The target was a RING-type E3 ubiquitin transferase from Syncephalis pseudoplumigaleata, possibly a single domain of that protein. Its site was a helical surface of nonpolar side chains interspersed with polar and charged ones, and the binder was a 126-residue nanobody.

Target sequence: MTSSAGAADAHNQADSHKRRGNELYTAQRYEDAIREYSTAIIQNPRVIAYYTNRALCYQKLEAYAAMEQDCRRAIEIDQHSGK

Starting nanobody sequence: EVQLVESGGGLVQAGDSLRLSCTASGRTGSIIAAAWFRQAPGKEREFVSVIFVRFGFGDYADSVRGRFSISADSAKNTVYLQMNSLKPEDTAVYYCAVAIYFTVPSLRSPEGYAHWGQGTQVTVSS

Here is the predicted structure of the unmutated complex.
């Protein structure tokens, strides 16, 4: 079962990208932060925090359409997470 | 810094309605989301509703879906919770909370919210 071990590695990598995104956000490097959060999403697409953090970057860049899509995706994930 | 003040709580009878308000002051321009939580005596604080304030959409706990409605008025820096068809089990202290640009919000977890109001009591008698 390689997917189980590979998924754990990808999830650890996703959290590392989120942490790097947070550092870049704090440094006001919003486009770079977006790239890191986007990489985190690719590696673990059902973590609400990645989308809300990317939405904060889009808010800073006044990219409100992209911000809205990330906020809506966060809601969709929350609605399906174990009702 | 952000300060939040809730109002609108009170004592009502089952089936009544109440509207709670949460007014933000201070550095409010970075608020992405506002939420209501409630805490009944002897219980843990529980999620009620969330709104993404710029867009006006959000979500609800299953126990209040269809009865409660969350909205925002950005001109007044105020978020509302309209509570209809109140039940005795809705009795709780209701707290307003907001997420700002440096917080990683979890929509339903208190840890996702950086600033909190002092709470307003809602008591629903049978």
């Amino acid at each position: 079962m390689t997917s189980s071990a590979g998924a754990a590695d990808a999830h650890n990598q996703a959290d590392s990208h989120k942490r790097r995104g947070n550092e870049l956000y704090t440094a006001q490097r919003y486009e770079d932060a977006i790239r890191e959060y986007s990489t985190a999403i690719i590696q673990n697409p059902r973590v609400i925090a990645y989308y809300t953090n990317r939405a904060l970057c889009y808010q800073k860049l006044e990219a409100y359409a992209a911000m809205e899509q990330d906020c809506r995706r966060a809601i969709e994930i929350d609605q399906h997470s174990g009702k | 810094e952000v300060q939040l003040v809730e109002s609108g709580g009170g004592l009502v009878q089952a089936g009544d309605s109440l509207r709670l308000s949460c007014t933000a002051s201070g550095r409010t321009g970075s608020i992405i989301a506002a939420a209501w939580f409630r805490q009944a005596p002897g219980k843990e604080r529980e999620f009620v509703s969330v709104i993404f304030v710029r867009f006006g959409f959000g979500d609800y706990a299953d126990s209040v879906r269809g009865r409660f409605s969350i909205s925002a008025d950005s001109a007044k820096n105020t978020v509302y919770l309209q509570m209809n068809s109140l039940k005795p089990e809705d009795t709780a202290v209701y707290y307003c909370a907001v997420a700002i640009y440096f917080t990683v919000p979890s929509l339903r977890s208190p840890e996702g919210y950086a600033h909190w109001g002092q709470g307003t009591q809602v008591t629903v008698s049978s």

Residues were numbered sequentially along each chain, without an antibody numbering scheme, and every substitution was in the binder. All structures and binding changes were computed, not measured, and reflected how a predictive model rated each variant's interface.

At the start, the binder's CDR2 lay along the target helix running from Y64 to Q79, its CDR1 touched target L56 and M67, and its CDR3 reached from target Y25 to D78. Each round was made from, and compared with, the best design so far, called the parent sequence.

Round 1 changed I to V at position 31, F to L at position 55 and G to L at position 58. Binder F55 had rested on target M67, E68 and C71, while I31 grazed target Q59 and G58 grazed target I75. Predicted affinity fell sharply, and the variant could not be placed reliably. Replacing glycine may have strained CDR2, although no substitution was isolated.

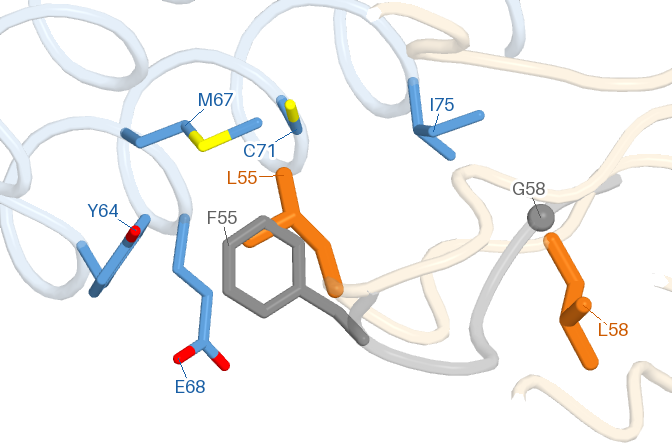
F to L at position 55 and G to L at position 58, overlaid on the parent's pose near target M67, E68, C71 and I75, with old side chains gray, new ones orange and target residues blue. Only one of the repeated predictions is pictured each time, with dashes for its possible hydrogen bonds; some don't hold up in repeat predictions, and the text doesn't count them.

Round 2 combined F to Y at position 57, I to S at position 100 and L to F at position 107. Binder F57 had covered target E68, C71, R72 and I75, I100 had brushed target L56, and L107 had contacted target I48, A74, I75 and D78. The variant was predicted to bind worse. Binder S100 still brushed L56, Y57 kept only R72, and F107 met I48, T52 and A74. Reduced coverage of target I75 may have contributed.

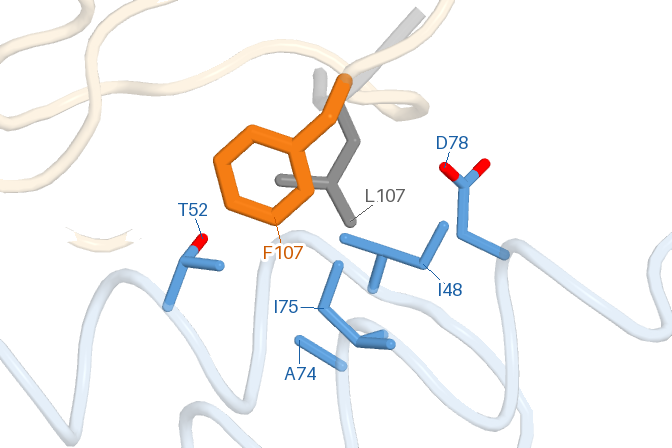
L to F at position 107, with target I48, T52, A74, I75 and D78.

Round 3 introduced I to L at position 100, P to L at position 105 and L to F at position 107. The old residues had touched, respectively, target L56 (lightly), T52, and the patch of I48, A74, I75 and D78. Predicted affinity rose, and this variant became the parent sequence. Binder F107 retained that patch and added a backbone hydrogen bond to D78, L100 and L105 made little contact, and Y101 gained a hydrogen bond to target Q59. The three changes together may have seated CDR3 better.

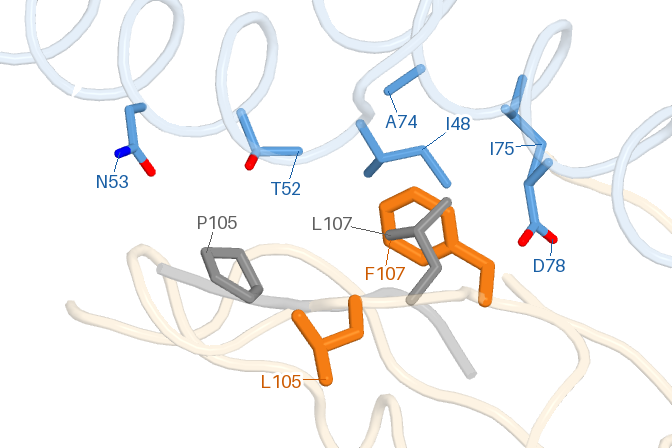
L to F at position 107 and P to L at position 105, with target I48, T52, A74, I75 and D78.

Round 4 changed F to S at position 57, D to I at position 59 and F to K at position 107. Binder F57 had lain against target E68, C71 and R72, D59 had touched target I75 and hydrogen-bonded to Q79, and F107 had occupied the patch around target A74. The variant was predicted to bind much worse, with no dependable pose. Trading two aromatic rings for polar or charged groups probably left nonpolar surface poorly covered.

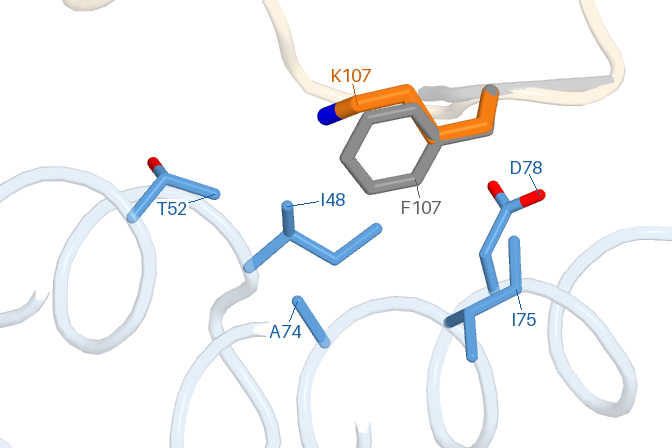
F to K at position 107, overlaid on the parent's pose near target I48, A74, I75 and D78.

Round 5 made three substitutions in CDR2: F to Y at position 52, R to Y at position 54 and F to Y at position 55. The old side chains had contacted target C71 and I75, Y64 and M67, and M67, E68 and C71, respectively. A large fall in predicted affinity followed, and the binding mode became uncertain. The tyrosines may have crowded the helix or buried hydroxyl groups without partners.

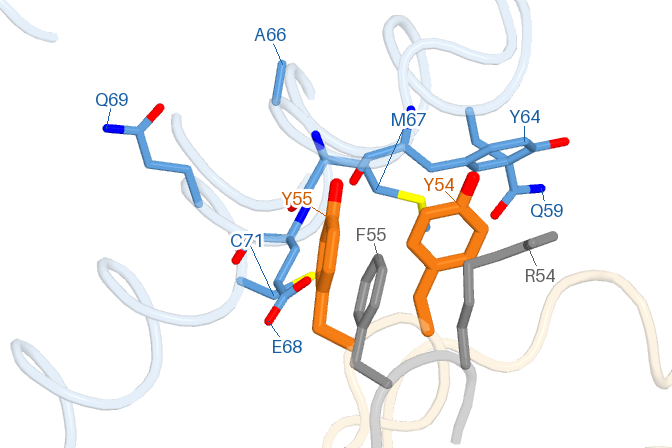
F to Y at position 55 and R to Y at position 54, overlaid on the parent's pose near target Y64, M67, E68 and C71.

Round 6 paired D to L at position 59 with Y to E at position 101 and L to P at position 105. Binder D59 had hydrogen-bonded to target Q79, Y101 had touched target L56 and bonded to Q59, and L105 had skimmed target I48. Predicted affinity fell steeply. The binder adopted a different pose, with E101 forming a salt bridge to target K60, P105 meeting target N22, Y25 and N53, and L59 making only light contact. These interactions apparently could not replace the former arrangement.

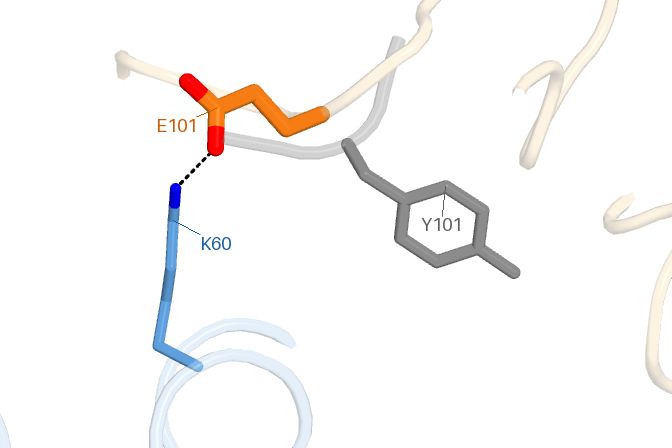
Y to E at position 101, with the old binder overlaid on the new pose near target K60.

Round 7 changed Y to I at position 101, F to D at position 102 and F to Y at position 107. Binder Y101 had engaged target L56 and Q59, F102 had covered target N22, Y25, N53 and L56, and F107 had occupied the A74 patch. The variant was predicted to bind far worse. In a shifted pose, D102 formed a salt bridge with target K18 and hydrogen bonds to N22 and N53, I101 kept only L56, and Y107 lost A74 and I75. The polar gains probably did not repay the lost nonpolar contact.

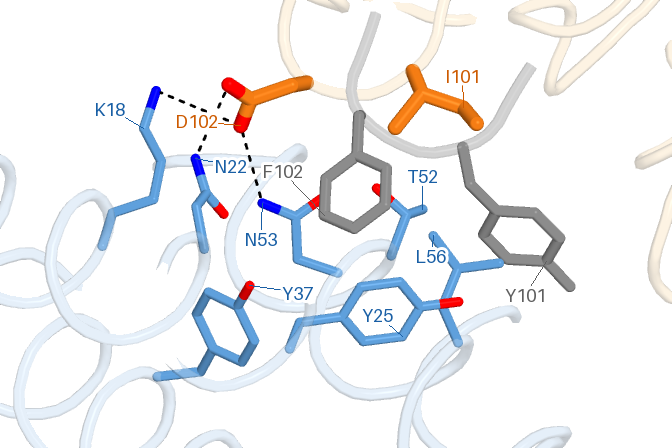
F to D at position 102 and Y to I at position 101, with target K18, N22, Y25, N53 and L56.

Round 8 tested only S to N at position 106, where the serine had hydrogen-bonded to target D78. Predicted affinity dropped greatly, and no trustworthy pose emerged. Asparagine can also donate a hydrogen bond, so the position appeared to depend on serine's small size or short reach.

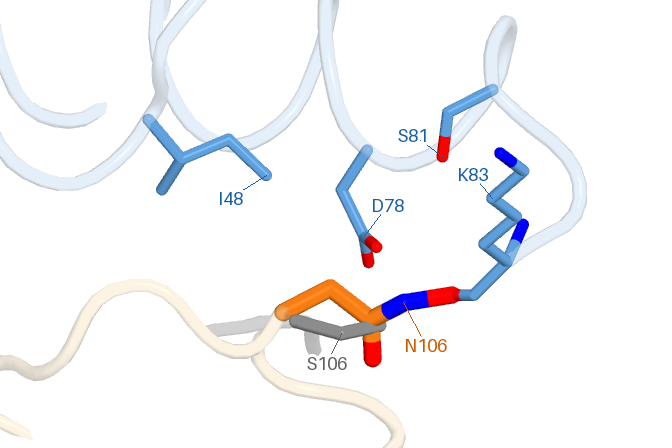
S to N at position 106, with target I48, D78, S81 and K83.

Round 9 combined F to A at position 52, S to R at position 106 and F to Y at position 107. Binder F52 had rested on target C71 and I75, S106 had bonded to target D78, and F107 had filled the adjoining patch. The variant was predicted to bind much worse and had no well-defined placement. Although arginine complements D78 in charge, losing the serine could have sufficed, as in round 8, and alanine also removed nonpolar bulk.

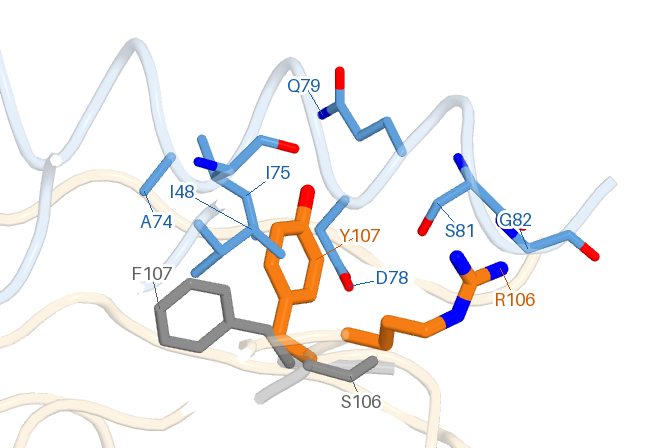
F to Y at position 107 and S to R at position 106, overlaid on the parent's pose near target I48, A74, I75 and D78.

Round 10 introduced G to Y at position 29, D to H at position 59 and F to M at position 102. Binder G29 had grazed target Q59, D59 had contacted target I75 and Q79, and F102 had covered target N22, Y25, N53 and L56. Predicted affinity fell. Binder Y29 found no stable partner, H59 kept its neighbors but lacked the hydrogen bond to Q79, and M102 lost Y25. Either loss may have mattered.

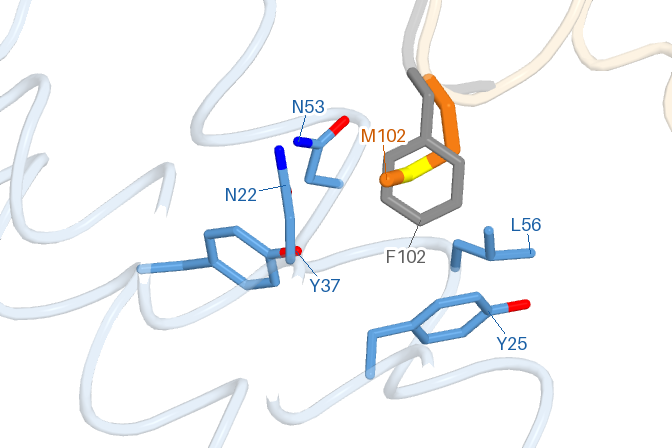
F to M at position 102, with target N22, Y25, N53 and L56.

Round 11 changed only F to M at position 107, whose ring had touched target I48, A74, I75 and D78. The variant was predicted to bind worse. Methionine kept the backbone hydrogen bond to D78 but no longer reached I48, and binder Y101 lost its bond to target Q59. A flexible chain probably filled this patch less well than a broad, rigid ring.

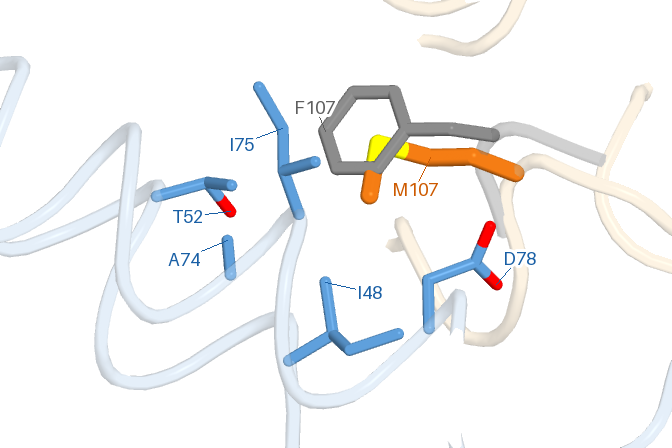
F to M at position 107, with target I48, T52, A74, I75 and D78.

Round 12 made I to V at position 32, F to W at position 52 and R to Y at position 108. Binder I32 had touched target T52 and C71, F52 had touched target C71 and I75, and R108 had lain against target D78 with a backbone hydrogen bond. Predicted affinity fell heavily, leaving the pose unresolved. Tryptophan may have been too bulky, or the positive charge near D78 may have been missed.

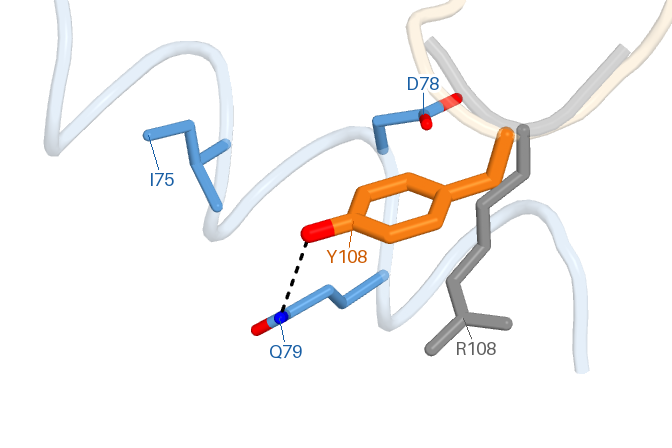
R to Y at position 108, with target I75, D78 and Q79.

Round 13 tested F to V at position 55, where the ring had covered target M67, E68 and C71. The variant was predicted to bind better and became the parent sequence. Valine kept M67 and E68, while binder R54 gained target Q59, F57 traded E68 and C71 for I75, and F107 gained T52. A compact nonpolar residue may have let the loops settle more favorably.

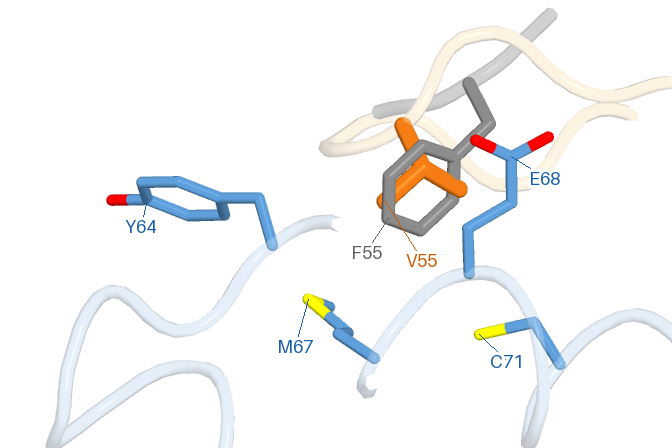
F to V at position 55, with target Y64, M67, E68 and C71.

Round 14 changed Y to S at position 101, where tyrosine had touched target L56 and hydrogen-bonded to Q59. Predicted affinity fell markedly. Serine kept L56 but not the hydrogen bond, while binder F102 and F107 gained contacts. The lost bond may have contributed, but the ring could also have supported the shape of CDR3.

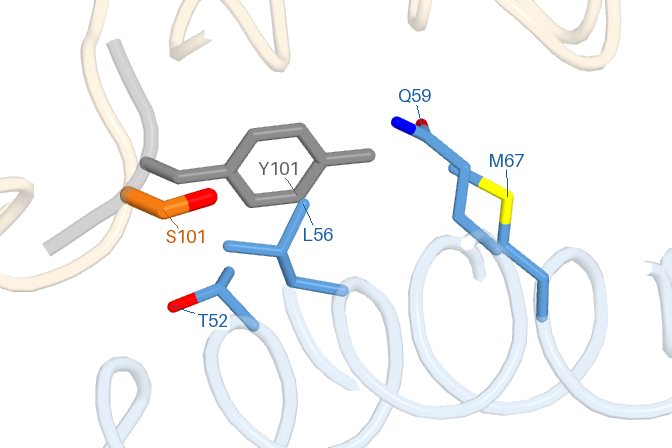
Y to S at position 101, with target T52, L56, Q59 and M67.

Round 15 combined R to D at position 54, Y to F at position 101 and F to V at position 107. Binder R54 had contacted target Q59 and M67, Y101 target L56 and Q59, and F107 target T52, A74, I75 and D78. The variant was predicted to bind far worse and could not be positioned with confidence. Charge reversal, hydroxyl loss and an underfilled patch were all plausible causes.

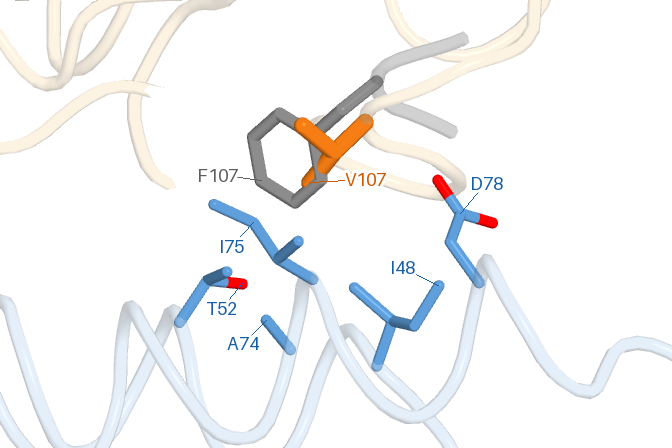
F to V at position 107, with target I48, T52, A74, I75 and D78.

Round 16 introduced G to S at position 29, F to V at position 57 and V to A at position 104. Binder G29 had lacked a stable contact, F57 had touched target R72 and I75, and V104 had touched target T52. Predicted affinity rose, and the variant replaced the parent sequence. Binder V57 met target E68, C71, R72 and I75, S29 grazed Q59, A104 had no lasting contact, and R54 hydrogen-bonded to Y64. Valine may have fitted the helix more closely, though it was not tested alone. Binder Y101 lost its contacts with L56 and Q59, suggesting that its hydrogen bond was not essential.

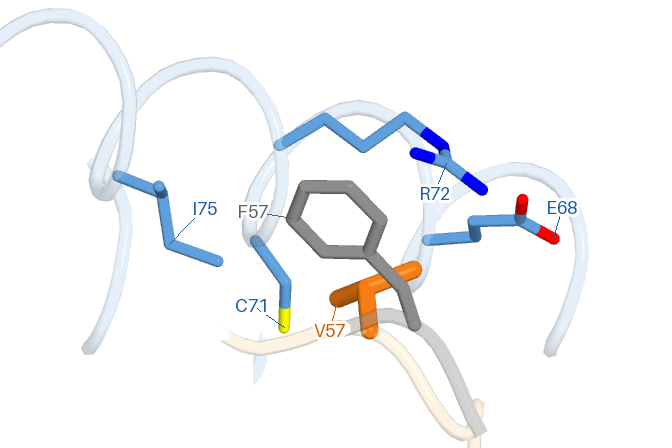
F to V at position 57, with target E68, C71, R72 and I75.

Round 17 changed I to M at position 31, F to L at position 107 and R to M at position 108. Binder I31 had made a backbone hydrogen bond to target Q59, F107 had covered target I48, T52, A74, I75 and D78, and R108 had formed a salt bridge with D78. The variant was predicted to bind worse. Binder M31 preserved the backbone bond, L107 lost T52, and M108 touched D78 and K83. Losing the salt bridge and the ring probably weakened this end of the interface.

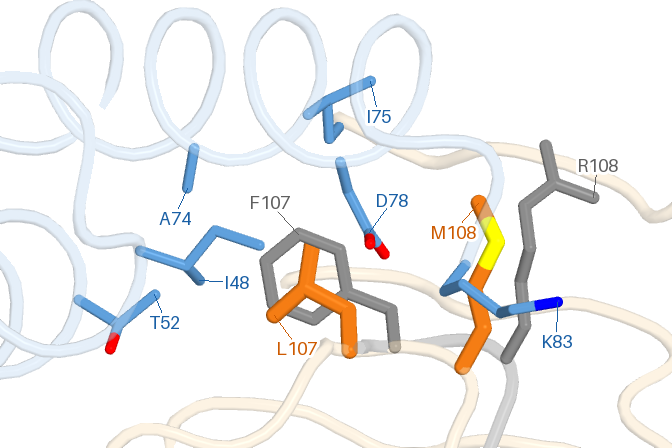
F to L at position 107 and R to M at position 108, with target I48, T52, D78 and K83.

Round 18 made I to N at position 32, V to T at position 55 and L to I at position 105. Binder I32 had rested on target L56, V55 on target Y64, M67, E68 and C71, and L105 lightly on target I48 and D78. Predicted affinity fell substantially. Binder N32 merely brushed T52, T55 kept only M67 and E68, I105 still skimmed I48, and R54 lost Y64. The added polarity probably suited the surface around L56 and M67 poorly.

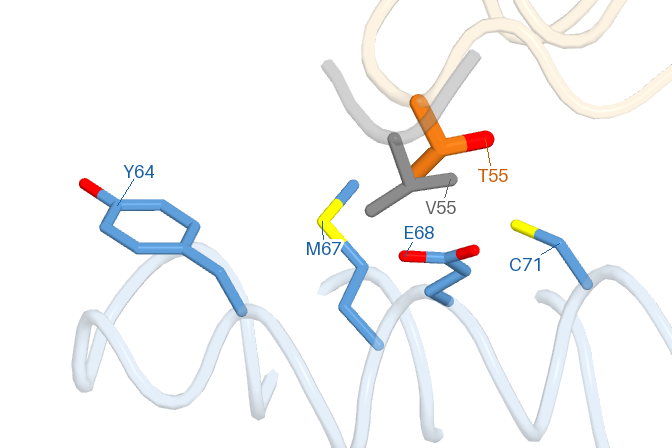
V to T at position 55, with target Y64, M67, E68 and C71.

The best design was the round 16 variant, which carried the substitutions of rounds 3, 13 and 16. It had a confidently modelled interface and was predicted to bind far better than the starting nanobody.

Final sequence: EVQLVESGGGLVQAGDSLRLSCTASGRTSSIIAAAWFRQAPGKEREFVSVIFVRVGVGDYADSVRGRFSISADSAKNTVYLQMNSLKPEDTAVYYCAVALYFTALSFRSPEGYAHWGQGTQVTVSS

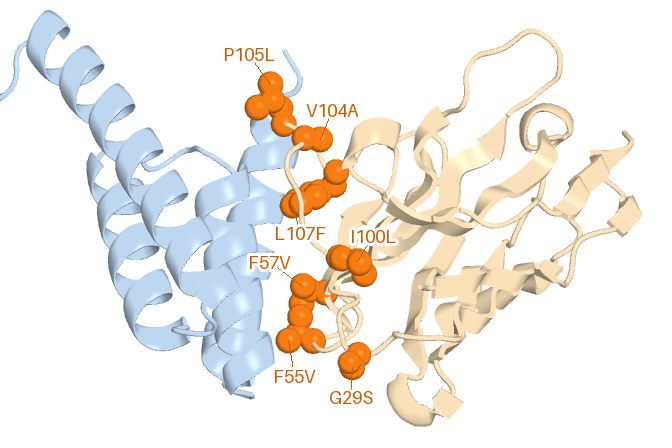
The whole final complex, with the target pale blue, the binder pale orange and side chains differing from the start as orange spheres.

Overall, the predictions favored nonpolar side chains sized to each part of the site. Compact valines at binder positions 55 and 57 followed the target helix from Y64 to I75, phenylalanines at positions 52 and 107 covered target T52, I75 and their neighbors, and isoleucine at position 32 met target L56. Polar residues secured the edges: binder S106 and R108 engaged target D78, D59 bonded to target Q79, and R54 bonded to target Y64. Tyrosine was preferred at position 101, possibly for loop shape.

Single substitutions argued against asparagine at position 106, serine at position 101 and methionine at position 107. Combined substitutions argued, less directly, against polar or charged groups at the nonpolar positions, resizing binder F52, and new salt bridges to target K18 or K60 that came with a displaced pose.